# Side chain by side chain: a minibinder against a putative endonuclease

The target was a putative endonuclease from Sphingomonadaceae, or possibly one domain of it: MNDERQPCVYILASGYNGTLYVGVTSSLVRRVWQHRTGAVPGFTSRYKVKRLVHFELFGDMGRAIAREKQIKNWRRQWKINLIETGNPDWADLASGLGLQSLDPGPKHDGS

The starting design was a 73-residue minibinder: MSRAEMERALKRLVKRAKKNPKMARAFFEDFANGGKKKNKSPDDVAAMAMLPQYMAKVGGNTEALLQLVLSMQ

The site centered on the target's W74, in a loop, and W78, in the helix that follows. Binder F31 and P52 rested against both tryptophans, with P52 also reaching target L82. Binder M48 lay against target W78, M55 against Q70 and W74, and Q53 against T85. Hydrogen bonds involving the backbone linked binder N33, G35, A49 and G60 to target N73, R75, N81 and Q70, respectively.

All structures and binding effects described here were predicted by computation, not measured at the bench. Each variant was made from the best design so far, called the reference, and compared with it.

## G35K

With G35K, binding was predicted to be poorer than for the starting design. G35 sat in a binder loop and made a backbone hydrogen bond to target R75, whereas the lysine variant could not be placed reliably on the target. Lysine may have restricted the loop's shape or brought an unwelcome positive charge toward R75.

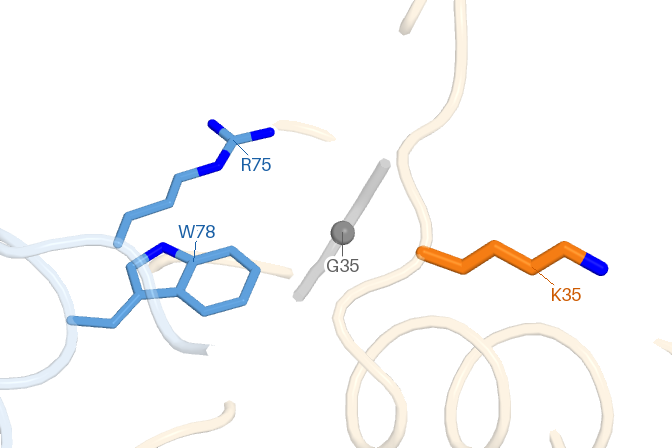
G35K overlaid on the reference pose near target R75 and W78, with the old side chain in gray, the new one in orange and target residues in blue. Here and below, any dashes link polar atoms that lie close in one sampled model; a bond that most other predictions lack is treated as absent in the text.

## P52F

The modelled interaction of the P52F variant lost strength against the reference. P52, in the binder's third helix, had nestled against target W74, W78 and L82, and with phenylalanine no dependable complex emerged. Although the patch is hydrophobic, the larger ring probably did not fit it.

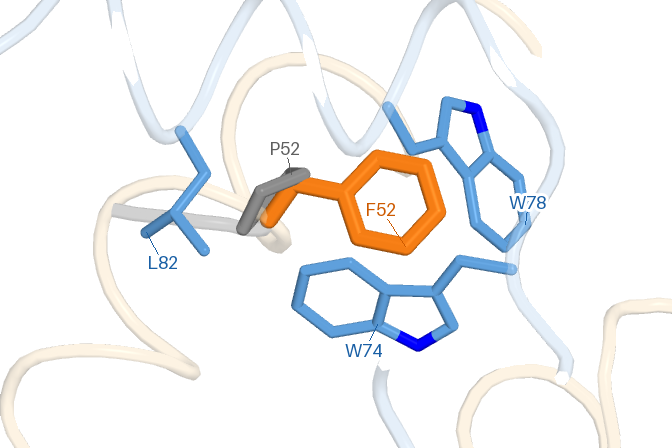
P52F overlaid on the reference pose, with target W74, W78 and L82.

## P52S

P52S, at the same interface position, disfavored predicted binding. Proline's contacts with target W74, W78 and L82 gave way to an uncertain binding arrangement. Serine is small and polar, so together with the phenylalanine result, this suggested a need for something both compact and nonpolar.

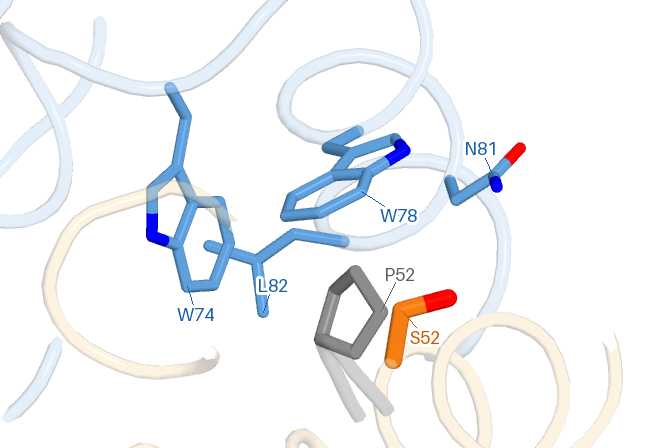
P52S with target W74, W78, N81 and L82.

## M6Q

Relative to the reference, M6Q was predicted to favor complex formation, and it was carried forward. Neither methionine nor glutamine at this position in the binder's first helix touched the target consistently, so contacts did not explain the gain. An effect on the binder's own fold or surface was possible.

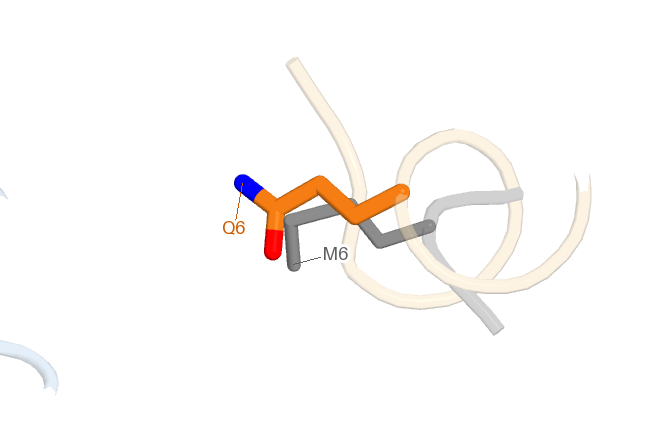
M6Q, with no target residue near enough to show.

## G34N

With G34N, binding was expected to be far poorer. The binder's loop glycine had only grazed target N73, W74, R75 and W78, yet the asparagine variant had no well-defined place on the target. A loop running so near the surface may have had no room for a side chain, or may have needed backbone angles that glycine adopts most easily.

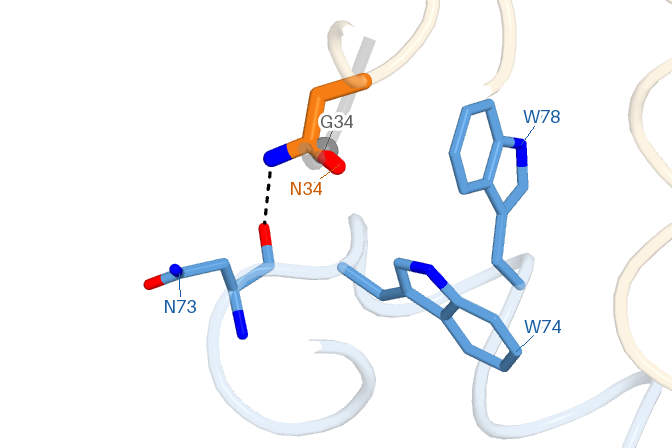
G34N with target N73, W74 and W78.

## A49M

The computed interaction of the A49M variant gained a great deal of strength, and this design became the reference. A49, in the binder's third helix, had offered a backbone hydrogen bond to target N81. Methionine kept that bond and also lay against target Q77. Its long, flexible side chain probably covered surface that alanine could not reach.

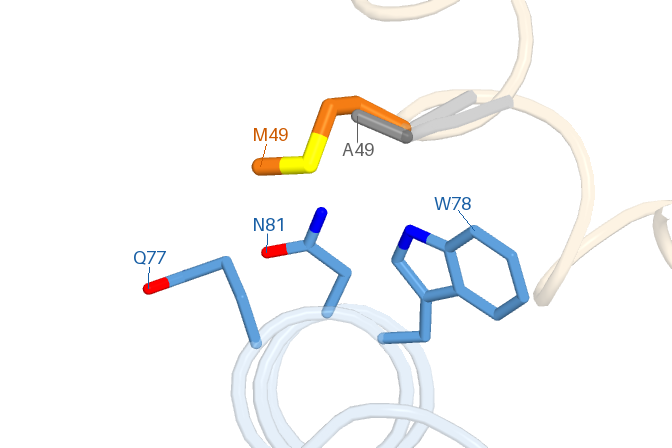
A49M with target Q77, W78 and N81.

## K40R

K40R, in a binder loop at the interface, had a roughly neutral influence on predicted binding and was not kept. Lysine had placed its positive charge near target R75, while arginine made no lasting contact with the target. The substitution preserved the charge, which may be why so little changed.

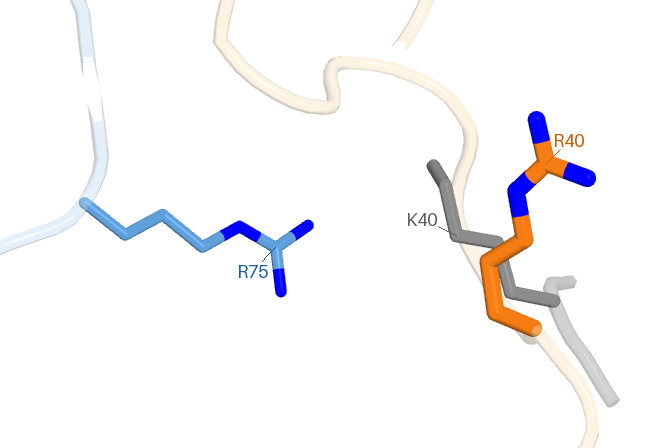
K40R with target R75.

## A56T

Relative to the reference, A56T was predicted to strongly disfavor complex formation. A56, in the binder's third helix, had lightly brushed target E56, R67 and L82, and threonine left the binder's placement unresolved. Threonine branches close to the backbone and suits helices less well than alanine, so either crowding or a disturbed helix could have been responsible.

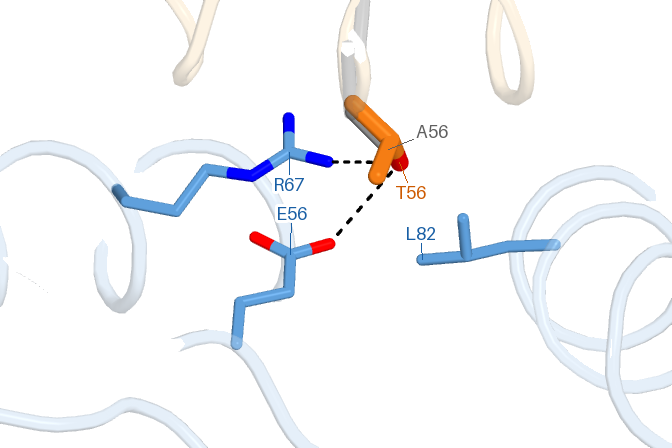
A56T with target E56, R67 and L82.

## F31Y

With F31Y, predicted binding was much poorer. F31, in the binder's second helix, had pressed against target W74 and W78, but the tyrosine variant gave no trustworthy bound structure. Tyrosine adds only a hydroxyl group, which suggested that the ring's surroundings lacked either the space or a hydrogen-bonding partner for it.

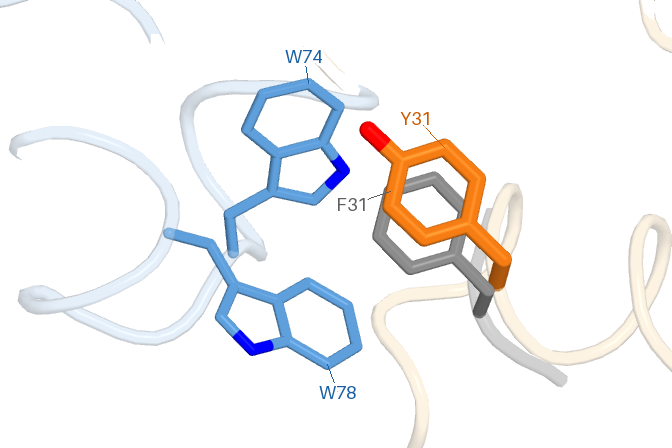
F31Y with target W74 and W78.

## M49R

The modelled interaction of the M49R variant was far weaker than that of the reference. Binder M49 had leaned on target Q77 and made a backbone hydrogen bond to N81, while arginine yielded no convincing complex. Both side chains are long, so reach alone seemed insufficient. A charged tip may have been costly to bring against this surface.

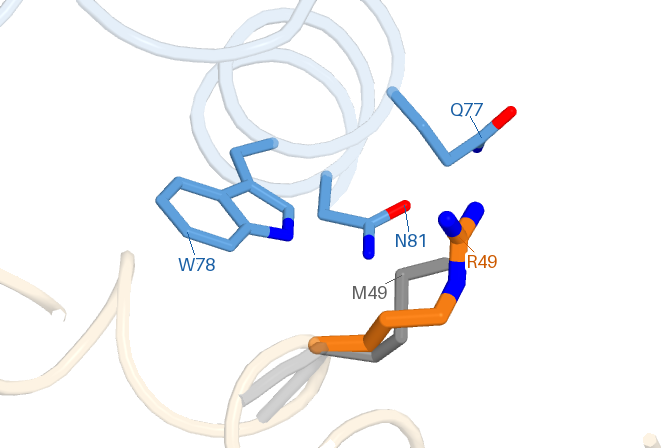
M49R overlaid on the reference pose, with target Q77, W78 and N81.

## R3I

R3I, in the binder's first helix, strongly disfavored predicted binding. Neither residue kept up a contact with the target, so the interface offered no explanation. Replacing a charged residue with a branched hydrophobic one near the start of the helix may have affected the binder itself.

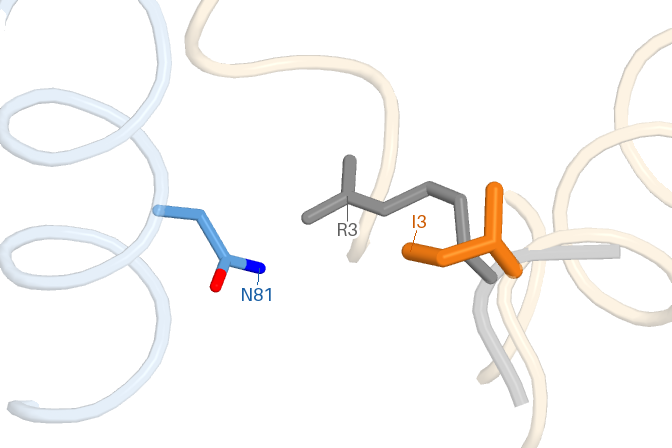
R3I with target N81.

## V45E

Relative to the reference, V45E was computed to favor complex formation, and it joined M6Q and A49M in the new reference. V45, in the binder's third helix, had made no persistent contact with the target, whereas glutamate formed a salt bridge with target R75. That pairing may have helped, but glutamate is also more at home than valine in a helix and in water, and this variant alone could not separate those effects.

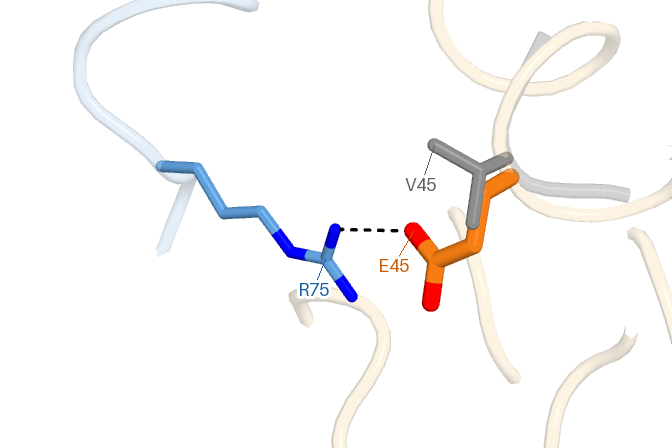
V45E with target R75.

## M55Q

With M55Q, binding was expected to be much poorer. M55, in the binder's third helix, had fitted against target Q70 and W74, and the glutamine variant could not be positioned with any certainty. Glutamine is similar in length but ends in a polar amide, so the likely loss was methionine's nonpolar contact with the tryptophan.

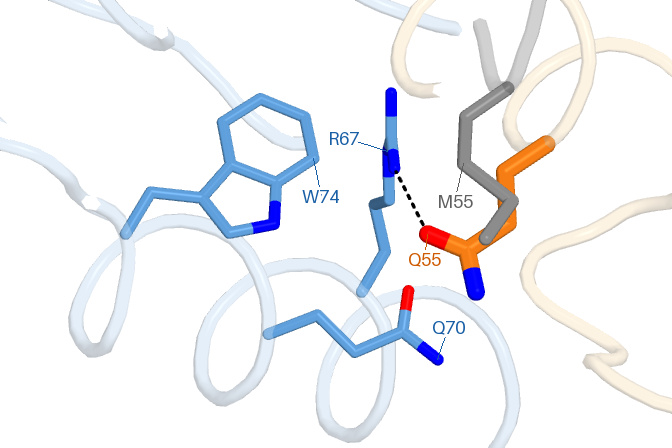
M55Q with target R67, Q70 and W74.

## E45K

The predicted interaction of the E45K variant kept about the strength of the reference, which retained E45. The salt bridge from binder E45 to target R75 disappeared, and lysine found no regular partner on the target. Since reversing the charge made so little difference, the bridge was probably not the main reason for the earlier gain. Glutamate and lysine are both flexible, polar and comfortable in helices, which could account for either being preferable to valine.

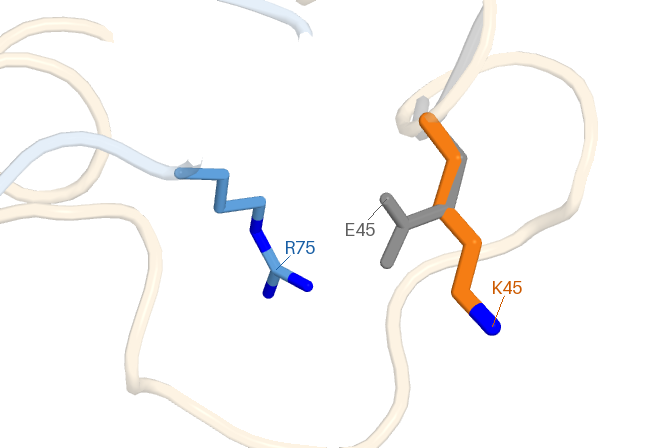
E45K with target R75.

## A32M

A32M, in the binder's second helix, heavily disfavored modelled binding. Alanine had made only glancing contact with target Q70 and W74, and with methionine no clear binding mode emerged. The light contact may have marked a tight space with room for little more than a methyl group.

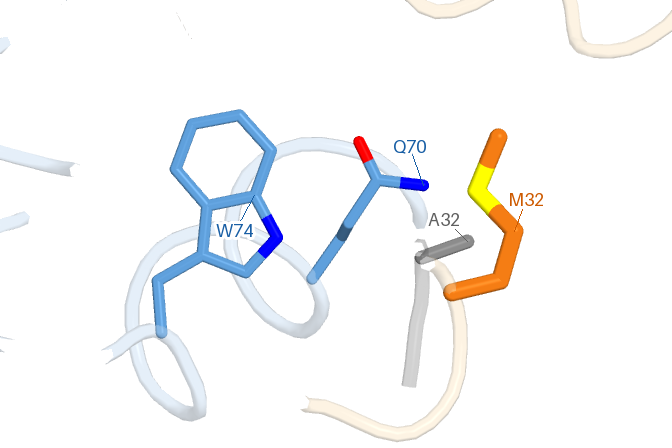
A32M overlaid on the reference pose, with target Q70 and W74.

## V69I

Relative to the reference, V69I was predicted to leave complex formation essentially unaffected, and it was not carried forward. This position in the binder's fourth helix had no sustained contact with the target before or after. A conservative substitution away from the interface plausibly had little to disturb.

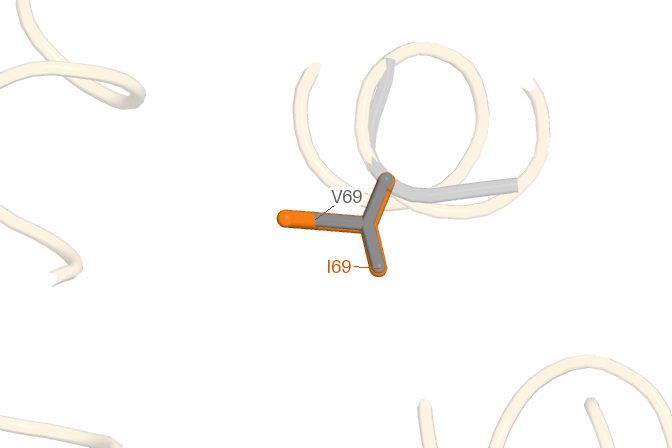
V69I, with no target residue near enough to show.

## M49A

With M49A, which restored the starting residue, predicted binding was poorer, so methionine stayed. Binder A49 still made the backbone hydrogen bond to target N81 but lost the contact with Q77. This supported the inference that methionine's advantage came from side-chain packing, now in a design that also carried E45.

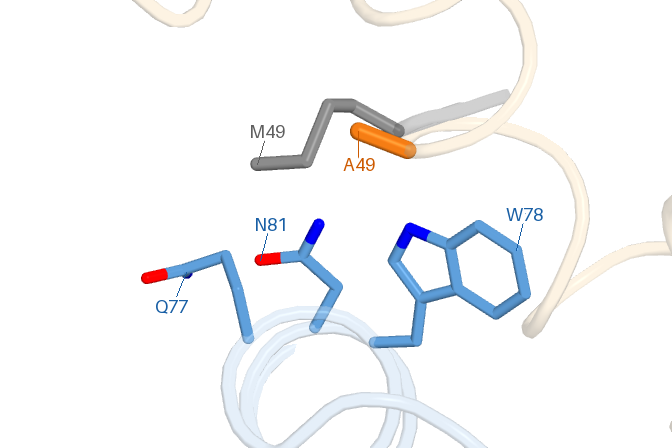
M49A with target Q77, W78 and N81.

## F31D

The computed interaction of the F31D variant lost a great deal of strength. In this reference, binder F31 rested on target W74 and W78 and also made a backbone hydrogen bond to W74. Aspartate left no reliable bound arrangement, probably because it removed the aromatic surface and put a charge into a hydrophobic patch.

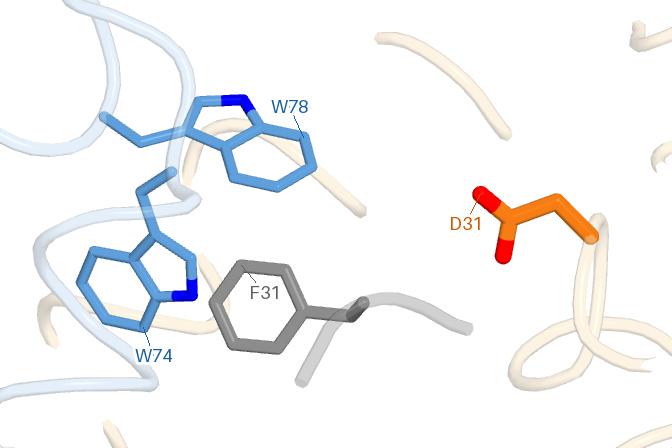
F31D overlaid on the reference pose, with target W74 and W78.

## The final design

The best design overall carried M6Q, V45E and A49M: MSRAEQERALKRLVKRAKKNPKMARAFFEDFANGGKKKNKSPDDEAAMMMLPQYMAKVGGNTEALLQLVLSMQ

It was predicted to bind far better than the starting design, and its interface was modelled with confidence. The original packing around target W74 and W78 remained, joined by binder M49 against target Q77 and binder E45 paired with target R75. Binder Q53 also made a hydrogen bond to target T85.

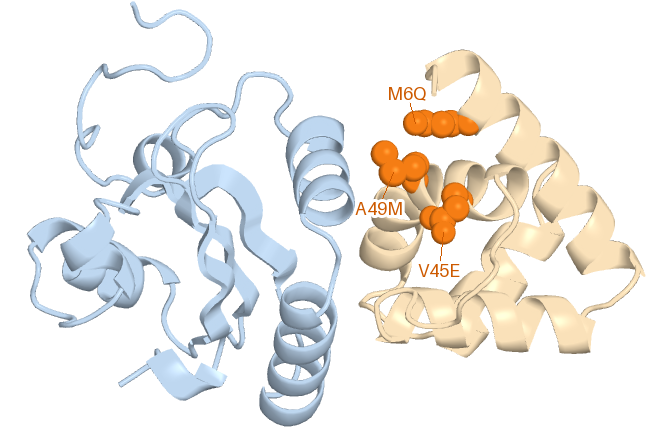
The final complex, with the target in pale blue, the binder in pale orange and the side chains that differ from the start as orange spheres.

## What this target wants from a binder

The predictions favored a closely fitted, nonpolar surface around target W74 and W78. On the binder, that meant phenylalanine at 31, compact proline at 52 and methionine at 55, with a long, uncharged methionine at 49 reaching target Q77. Binder M48, Q53 and G60 also contacted the target, although no variant tested them.

Around that core, the predictions favored keeping small binder residues small: glycine at 34 and 35, and alanine at 32 and 56. Light contact was no sign of spare room. At binder position 45, a polar, helix-friendly residue of either charge appeared suitable. Glutamine was preferred to methionine at 6, and arginine to isoleucine at 3, for reasons the contacts did not reveal.

The substitutions to avoid, as modelled, were those that added bulk at the snug positions or put polar or charged side chains at binder positions 31, 49, 52 and 55. At F31, even one extra hydroxyl group carried a large predicted cost.